# Fitting a nanobody to a mixed polar and hydrophobic site on a DUF4174 protein

This site on the DUF4174 domain-containing protein from Anditalea andensis poses a problem of mixed chemistry. Serines and asparagines lie among leucines, methionines and tyrosines, on a surface built from strands, helices and loops. A binder has to cover the hydrophobic parts without leaving buried polar groups short of hydrogen bonds. Every structure and binding effect described here is computed rather than measured.

Target sequence: MNIWVNNILFLILFMQDSQSTLEDLKWKYRVVLYFQDNAVDHLVMTDSITKQIDERKIAYYAIGDSVSSNHNLMFSPAYIQHLKTKYKMGYKGTMYVLLGLDGGVKLKKEEPLDWTLIFNSIDSMPMRKSEMSKSSGSY

Starting nanobody (VHH) sequence: QVQLQESGGGLVQAGGSLRLSCAASGNPVLLNLIGWYRQAPGKEREFVAAIYSSGKTYYADSVKGRFTISRDNAKNTVYLQMNSLKPEDTAVYYCASGLGKYWGQGTQVTVSS

Here is the predicted structure of the unmutated complex.
């Protein structure tokens, strides 16, 4: 192989290693994956909800005809399909999943997104309780 | 990072029209979906319309047929054409992105009877 071909192989391997996944969010963000087949018209955009999302370090991905997020890390179309296979597993309705900081499933519901349930679930976790006690007055 | 700046608000008679603009800049990933919301005094902020970079649009039932959302991806600008305005449309109008993480400062729309 010539030097030019070897450089292309290296770049391809490097790009594959840099492909964004849920591993990039572990121990930094809790993740909400919201799988919907239609519009985003049920998304709640109140100041209270956005504050509570930010306080709990939630990255959330609304996955339907198109994908949108509150986080600047975006997944490839192929990885989005992998997420559908892994978490939706052929279910056809609206559903959501909460992943903890460790990447483990903490909540899975086959119903519209319920932020109150998500926030309460997070607040009951030991790591969240530790965050609140250590960062009294922190934001 | 995202910056959003609304413009085009004002005072208009019932039945009139206004066109709002939302100039957006920042990470394109966070600008894929841009929406318009409004908040009247003493009320919760409510959804008005949203548009994807693909051009797919969504509208609240209260504005369907009267409002049109559009987008110029080259300018990163989203427009809300508001026709047949009613006093009930009086509110501060905000554009938002990042699924509610980023908001503009708002533009006042006042519809007089």
């Amino acid at each position: 192989m010539n030097i030019w071909v070897n450089n292309i192989l290296f770049l391809i391997l490097f790009m594959q290693d840099s492909q964004s996944t849920l591993e990039d969010l572990k121990w930094k963000y809790r993740v909400v994956l919201y799988f919907q087949d239609n519009a985003v018209d049920h998304l709640v955009m109140t100041d209270s909800i956005t504050k509570q999302i930010d306080e709990r370090k939630i990255a959330y991905y609304a996955i339907g005809d198109s994908v949108s997020s509150n986080h600047n890390l975006m997944f490839s179309p192929a990885y989005i399909q992998h997420l559908k296979t892994k978490y939706k597993m052929g279910y056809k309705g609206t559903m959501y999943v909460l992943l903890g900081l460790d990447g483990g499933v903490k909540l899975k519901k086959e119903e519209p997104l319920d932020w109150t349930l998500i926030f309460n679930s997070i607040d009951s976790m030991p790591m969240r309780k530790s965050e609140m006690s250590k960062s009294s007055g922190s934001y | 990072q995202v910056q959003l700046q609304e413009s085009g608000g004002g005072l208009v008679q019932a039945g009139g029209s206004l066109r709002l603009s939302c100039a957006a800049s920042g990470n394109p990933v966070l600008l894929n979906l841009i929406g318009w919301y409004r908040q009247a005094p003493g009320k919760e902020r409510e959804f008005v319309a949203a548009i994807y970079s693909s051009g797919k649009t969504y509208y609240a039932d209260s504005v369907k047929g009267r409002f049109t959302i559009s987008r110029d991806n080259a300018k990163n600008t989203v427009y809300l054409q508001m026709n047949s305005l009613k006093p009930e449309d009086t509110a501060v109008y905000y554009c938002a992105s990042g699924l509610g993480k980023y908001w503009g400062q708002g533009t006042q729309v006042t519809v007089s009877s």

Residues are numbered sequentially along each chain, not by an antibody scheme.

In the starting model, the binder's CDR1 lays Val29 against target Met74, Leu30 along target Asn70, His71 and Asn72, and Leu33 on target Ser68, while its Asn32 hydrogen-bonds to the backbone of target Val67. From CDR3, Leu99 covers target Tyr60, Ser68 and Ser69, and Lys101 rests on target Asn70. Binder Arg45 and Lys56 form salt bridges with target Asp47 and Asp65, respectively.

## 1. V29W, Y52H and L99V

Relative to the starting design, V29W, Y52H and L99V together make a much poorer predicted binder. They alter the binder's contact with target Met74, a glancing CDR2 contact with target Ser66 and Ser68, and the CDR3 packing around target Tyr60. The mutant cannot be placed reliably on the target. Tryptophan may be too bulky or valine too short, but the three effects cannot be separated.

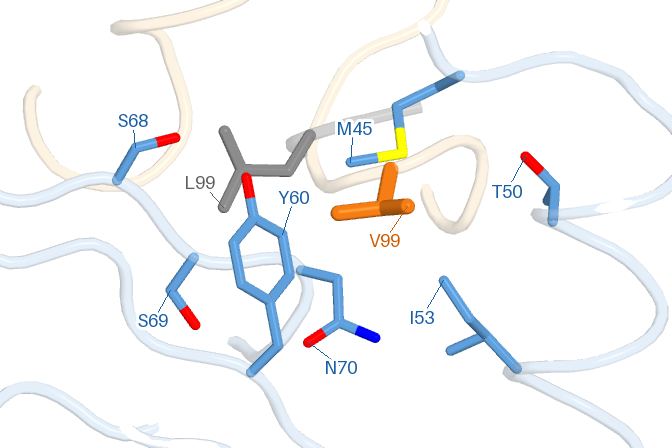
L99V among target residues including Tyr60, Ser68 and Ser69, with the old side chain gray, the new one orange and the target blue. These views use one predicted model apiece and draw its polar contacts as dashes; the text follows the consensus of the predictions, so the two can differ.

## 2. K101I

Given K101I, predicted binding drops sharply. Binder Lys101 lies against target Asn70, and no dependable complex emerges with isoleucine. A branched hydrocarbon probably suits this polar loop less well than a flexible chain with a charged tip.

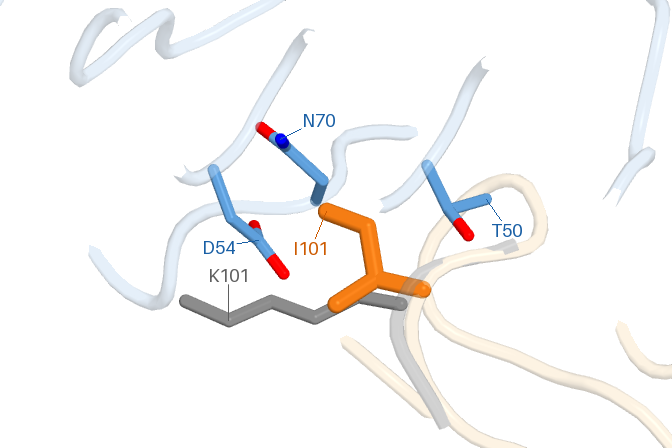
K101I overlaid on the earlier pose, with target Thr50, Asp54 and Asn70.

## 3. Y58E

When Y58E is introduced into the starting design, modelled binding is greatly weakened. Binder Tyr58, in CDR2, only grazes target Asn38 and Ala39, and the mutant's placement is uncertain. Such light contact does not explain the loss, although exchanging an aromatic ring for a negative charge is a drastic change.

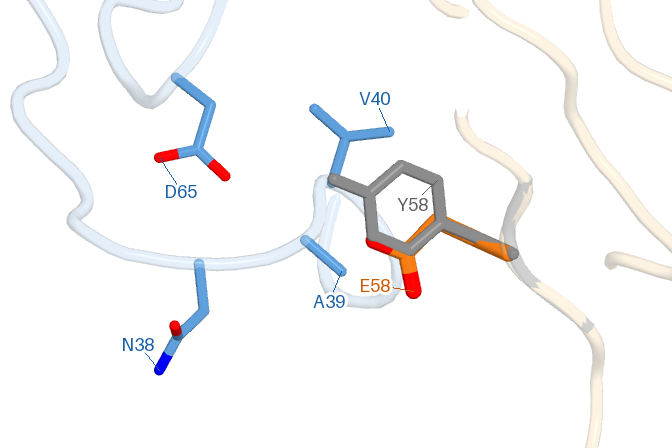
Y58E overlaid on the earlier pose, with target Asn38, Ala39, Val40 and Asp65.

## 4. G98S

G98S renders the binder far less sticky toward the target in the prediction. Binder Gly98 makes marginal contact with target Ser69 and Asn70, and the serine mutant has no well-defined binding mode. CDR3 may need glycine's backbone freedom here, or may lack room for a side chain.

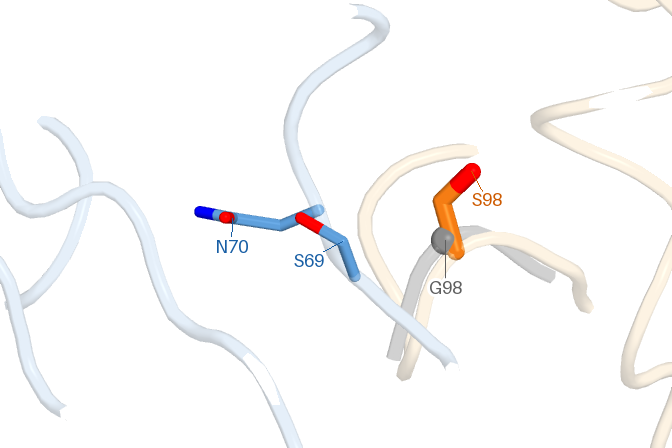
G98S beside target Ser69 and Asn70.

## 5. N27S

Swapped into the starting design, N27S boosts predicted binding, and this mutant becomes the current lead. Asparagine and serine alike only brush target Asn72 from this CDR1 position. The new contacts appear two residues along, where binder Val29 now meets target Ser68 and forms a backbone-to-backbone hydrogen bond with target Ser69. The benefit therefore looks indirect, perhaps from CDR1 settling closer to the target strand.

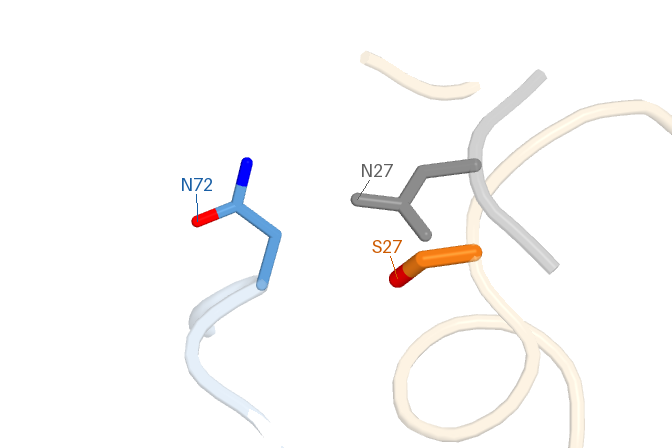
N27S beside target Asn72.

## 6. K101R

Relative to the current lead, K101R makes a better predicted binder, and it is carried forward with N27S. Binder Arg101 keeps lysine's packing against target Asn70 and adds a hydrogen bond to that residue's backbone. Arginine preserves the positive charge and flexibility that isoleucine removes, and its guanidinium group offers more hydrogen-bond donors.

That gain apparently outweighs some losses elsewhere: binder Leu33 and Ala50 draw away from target Leu43, and binder Tyr52 loses a hydrogen bond to target His42.

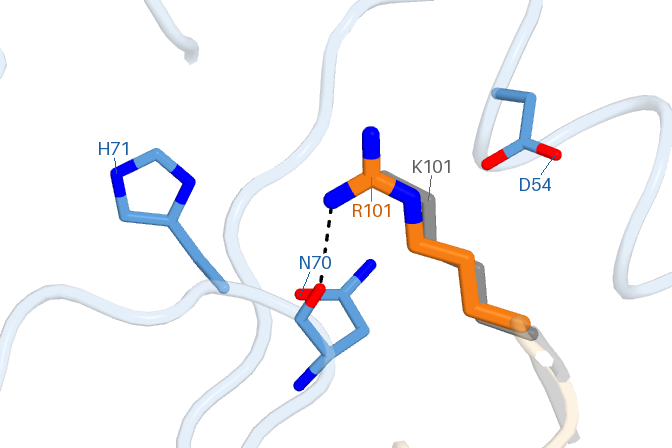
K101R with target Asp54, Asn70 and His71.

## 7. S27N, L30D and L99H

Given S27N, L30D and L99H, computed binding falls steeply. In the current lead, binder Ser27 scarcely reaches the target, but binder Leu30 lies along target Asn70 to Asn72, and binder Leu99 covers target His42, Tyr60, Ser68 and Ser69. The mutant yields no trustworthy structure of the complex. Burying a carboxylate where Leu30 sits could be costly, but this combination does not isolate that effect.

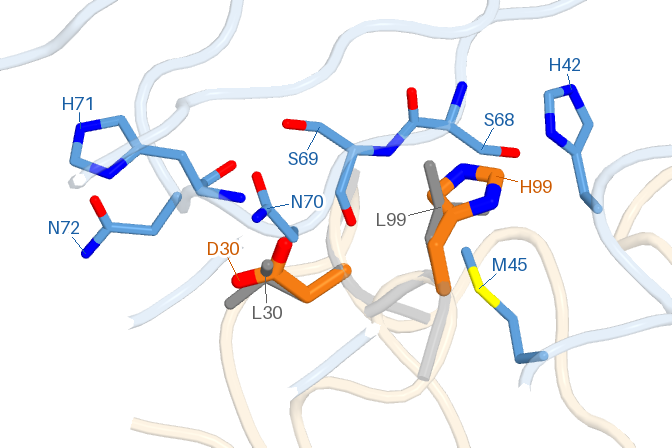
L99H and L30D overlaid on the earlier pose, with target His42, Met45 and Ser68 through Asn72.

## 8. L33M

When L33M enters the current lead, predicted binding is severely weakened. Binder Leu33 here makes only faint contact with target Ala39, His42, Leu43 and Ser68, and the mutant's orientation is unresolved. The contacts do not account for so large an effect. Leucine's branched shape may help to support the binder's own loops.

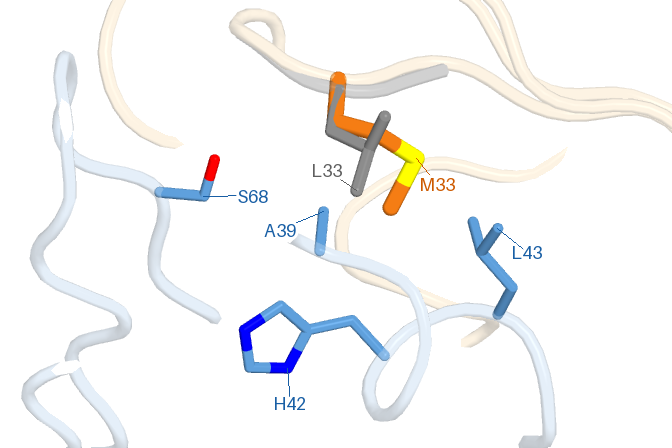
L33M overlaid on the earlier pose, with target Ala39, His42, Leu43 and Ser68.

## 9. Y52M, Y58F and Y102A

Y52M, Y58F and Y102A leave the modelled binder much less sticky. In the current lead, binder Tyr52 rests on target Ala39, binder Tyr58 covers target Ala39, Val40 and Leu43, and binder Tyr102 skims target Asn70. The mutant gives up all three hydroxyls and two rings, and it finds no convincing fit. Which loss matters most remains open.

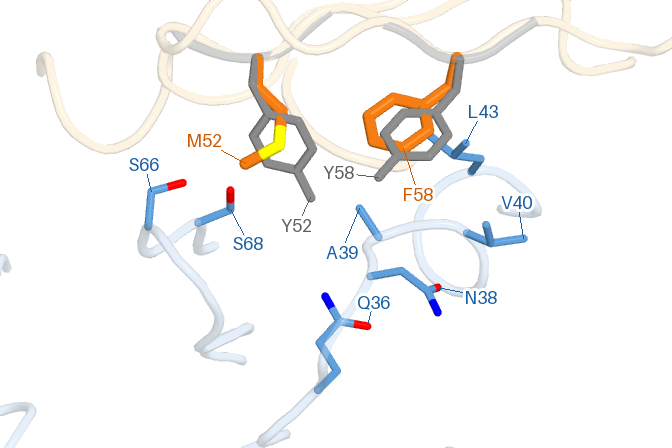
Y58F and Y52M overlaid on the earlier pose, with target residues including Ala39, Val40 and Leu43.

## 10. L99N

Swapped into the current lead, L99N badly impairs predicted binding. Binder Leu99 sits against target His42, Tyr60, Ser68 and Ser69, whereas the asparagine mutant cannot be positioned with any certainty. The two side chains have similar outlines, so the likely problem is that a small, strongly hydrated amide offers too little packing surface to the target's rings.

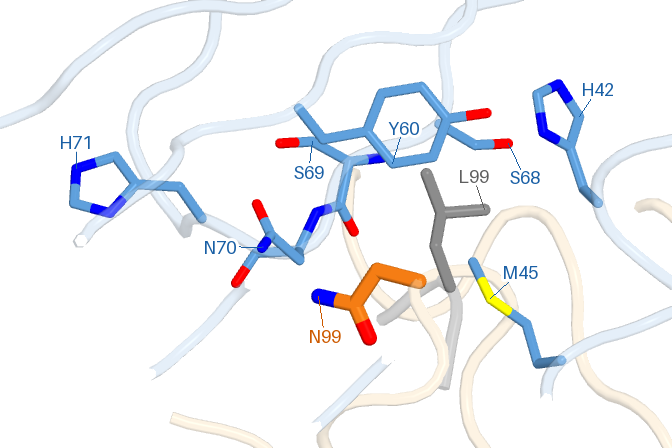
L99N overlaid on the earlier pose, with target residues including His42, Tyr60, Ser68 and Ser69.

## 11. S27N, V29F and L99H

Relative to the current lead, S27N, V29F and L99H make a better predicted binder. All three are kept, so the lead now differs from the start by V29F, L99H and K101R.

Binder Phe29 retains valine's contacts with target Val67, Ser68, Ser69, Asn72 and Met74 and extends to target Tyr61 and Leu73, though the backbone hydrogen bond to target Ser69 goes. Binder His99 retains leucine's partners, reaches target Met45, and hydrogen-bonds to target Ser68 and the backbone of target His42. An imidazole supplies both a flat packing face and polar nitrogens, which plausibly suits this mixed patch. The binder's restored Asn27 still only brushes target Asn72.

Elsewhere, binder Leu33 gains packing against target Leu43 and Ser68, and binder Ala50 against target Leu43. Binder Asn32 loses hydrogen bonds to target Ser66 and Ser68, and binder Tyr37 loses its packing against target Leu43.

No single substitution can take the credit. Mutant 7 also carries S27N and L99H, however, so the gap between the two comes from gaining Phe29, keeping Leu30, or both.

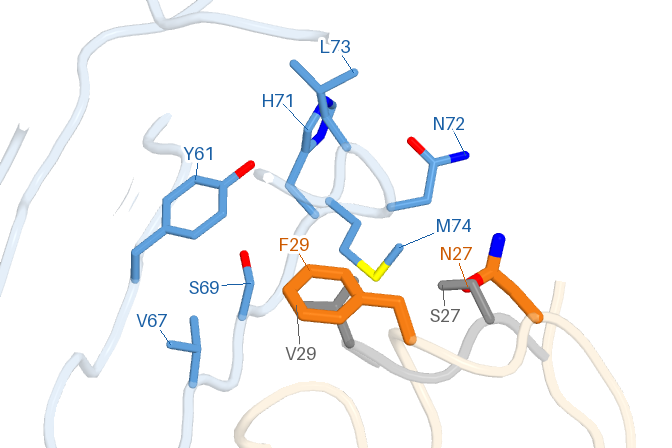
V29F and S27N with target residues including Tyr61, Val67, Asn72, Leu73 and Met74.

## 12. F29T, H99Y and G100Q

With F29T, H99Y and G100Q, expected binding drops a long way. Binder Phe29 and His99, both broadly engaged with the target, are replaced along with binder Gly100, which hardly touches target Thr50. No reliable arrangement of the complex remains. Lost packing at position 29, crowding at 99 and a stiffer CDR3 backbone at 100 are all possible causes.

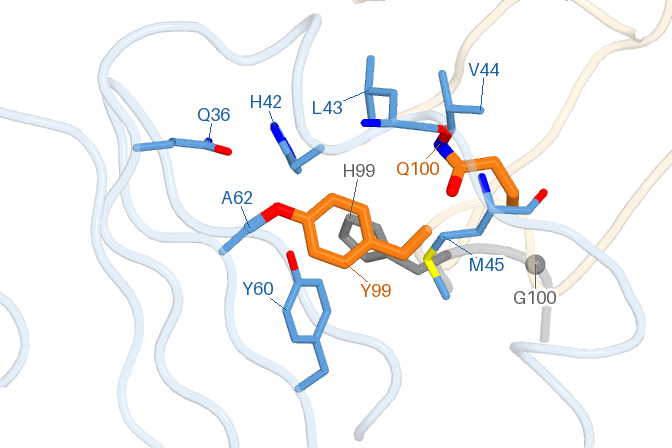
H99Y and G100Q with target residues including His42, Met45 and Tyr60.

## 13. A50S

When A50S is introduced into the current lead, predicted binding is weakened. This CDR2 position trades packing against target Leu43 for a hydrogen bond to target His42. Target Leu43 also loses its packing with binder Leu33 and Phe47, and its backbone hydrogen bond with binder Tyr37.

Binder Phe47 instead meets target His42 and Val44, and binder Arg101 gains a salt bridge to target Asp54. The new interactions seem not to repay the disruption of the hydrophobic cluster around target Leu43.

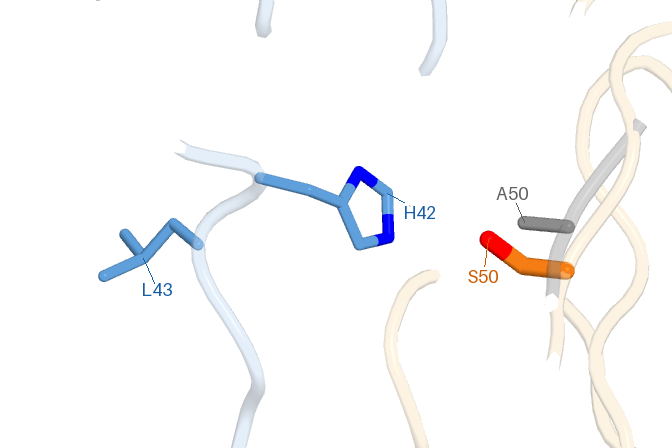
A50S with target His42 and Leu43.

## 14. F29Y

F29Y renders the binder less sticky in the prediction. Binder Tyr29 keeps most of phenylalanine's partners, hydrogen-bonds to the backbone of target Phe75 and recovers the backbone bond with target Ser69, but gives up target Ser68 and Asn72. Nearby, binder Asn27 and Pro28 close on target Met74, and Asn27 bonds to the backbone of target Asn72.

Farther away, binder Leu33, Phe47 and Tyr52 lose packing against target Ser68, Leu43 and Ser66, respectively. Accommodating the hydroxyl may shift the binder, adding local bonds at the expense of the wider fit.

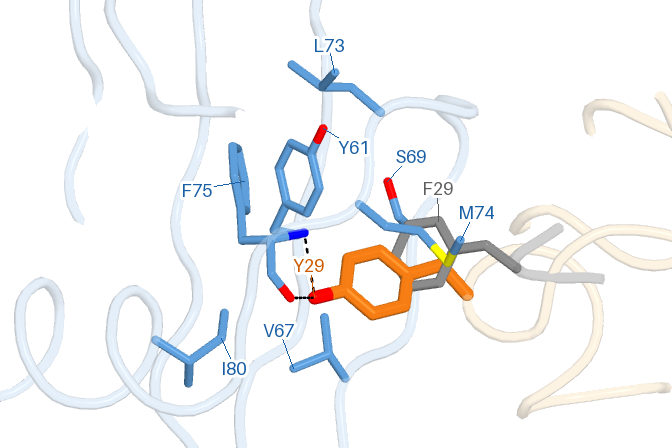
F29Y with target residues including Tyr61, Val67, Leu73, Met74 and Phe75.

## 15. S54T

Swapped into the current lead, S54T does not appreciably alter predicted binding, and it is not kept. Either side chain at this CDR2 position only skims target Ser66, so the extra methyl group presumably has little to engage.

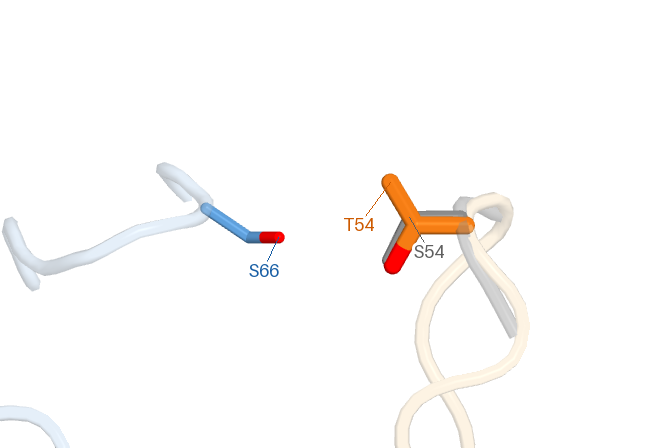
S54T beside target Ser66.

## 16. F29T

Relative to the current lead, F29T alone makes a far poorer predicted binder. Binder Phe29 spans a patch that includes target Tyr61, Val67, Leu73 and Met74, and with threonine the complex is no longer well defined. A short, partly polar side chain probably cannot cover that surface. This substitution could by itself account for the large loss in mutant 12, which leaves H99Y and G100Q unjudged.

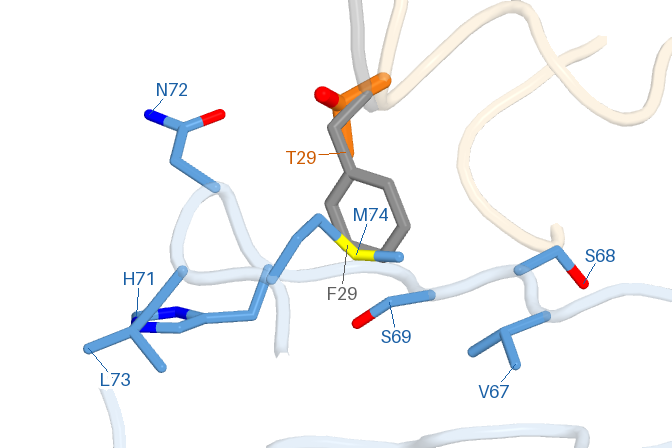
F29T with target residues including Val67, Ser69, Leu73 and Met74.

## What the target wants from a binder

The best design overall is mutant 11, which carries V29F, L99H and K101R. It is predicted to bind far better than the starting nanobody, and its interface is modelled with confidence.

Final sequence: QVQLQESGGGLVQAGGSLRLSCAASGNPFLLNLIGWYRQAPGKEREFVAAIYSSGKTYYADSVKGRFTISRDNAKNTVYLQMNSLKPEDTAVYYCASGHGRYWGQGTQVTVSS

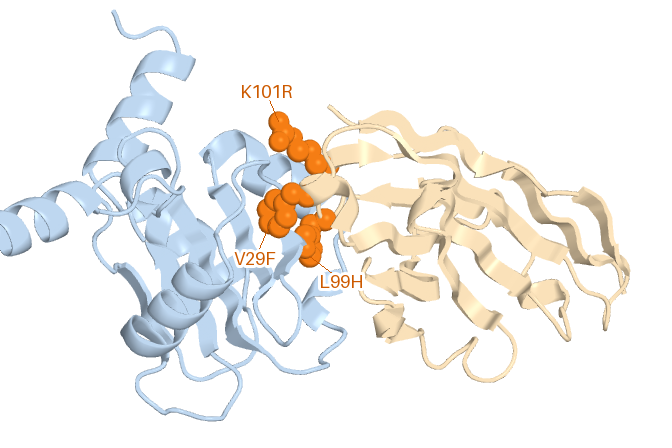
The whole final complex, with the target pale blue, the binder pale orange and the V29F, L99H and K101R side chains as orange spheres.

The predictions favor a binder that grips the target strand around Ser68 and Ser69 with both CDR1 and CDR3. At binder position 29, phenylalanine covers the neighboring hydrophobic patch and is preferred to tyrosine and, by a wide margin, to threonine. Binder position 99 needs packing surface: leucine serves, the best design uses a histidine that also hydrogen-bonds, and asparagine fares badly. Binder position 101 favors a long, positively charged donor, with arginine reaching the backbone of target Asn70.

A second center is target Leu43, enclosed by binder Leu33, Phe47, Ala50 and Tyr58, with binder Tyr37 bonded to its backbone. The best model also retains binder Leu30 along the target's Asn70 to Asn72 loop, hydrogen bonds from binder Asn32 and Tyr52 to the target strand, and the salt bridge from binder Arg45 to target Asp47.

Elsewhere in the binder, the predictions disfavor methionine at 33, serine at 50, glutamate at 58, serine in place of Gly98 and isoleucine at 101. Added hydrogen bonds accompany predicted gains where the substituted residue keeps its existing packing, and predicted losses where it trades that packing away.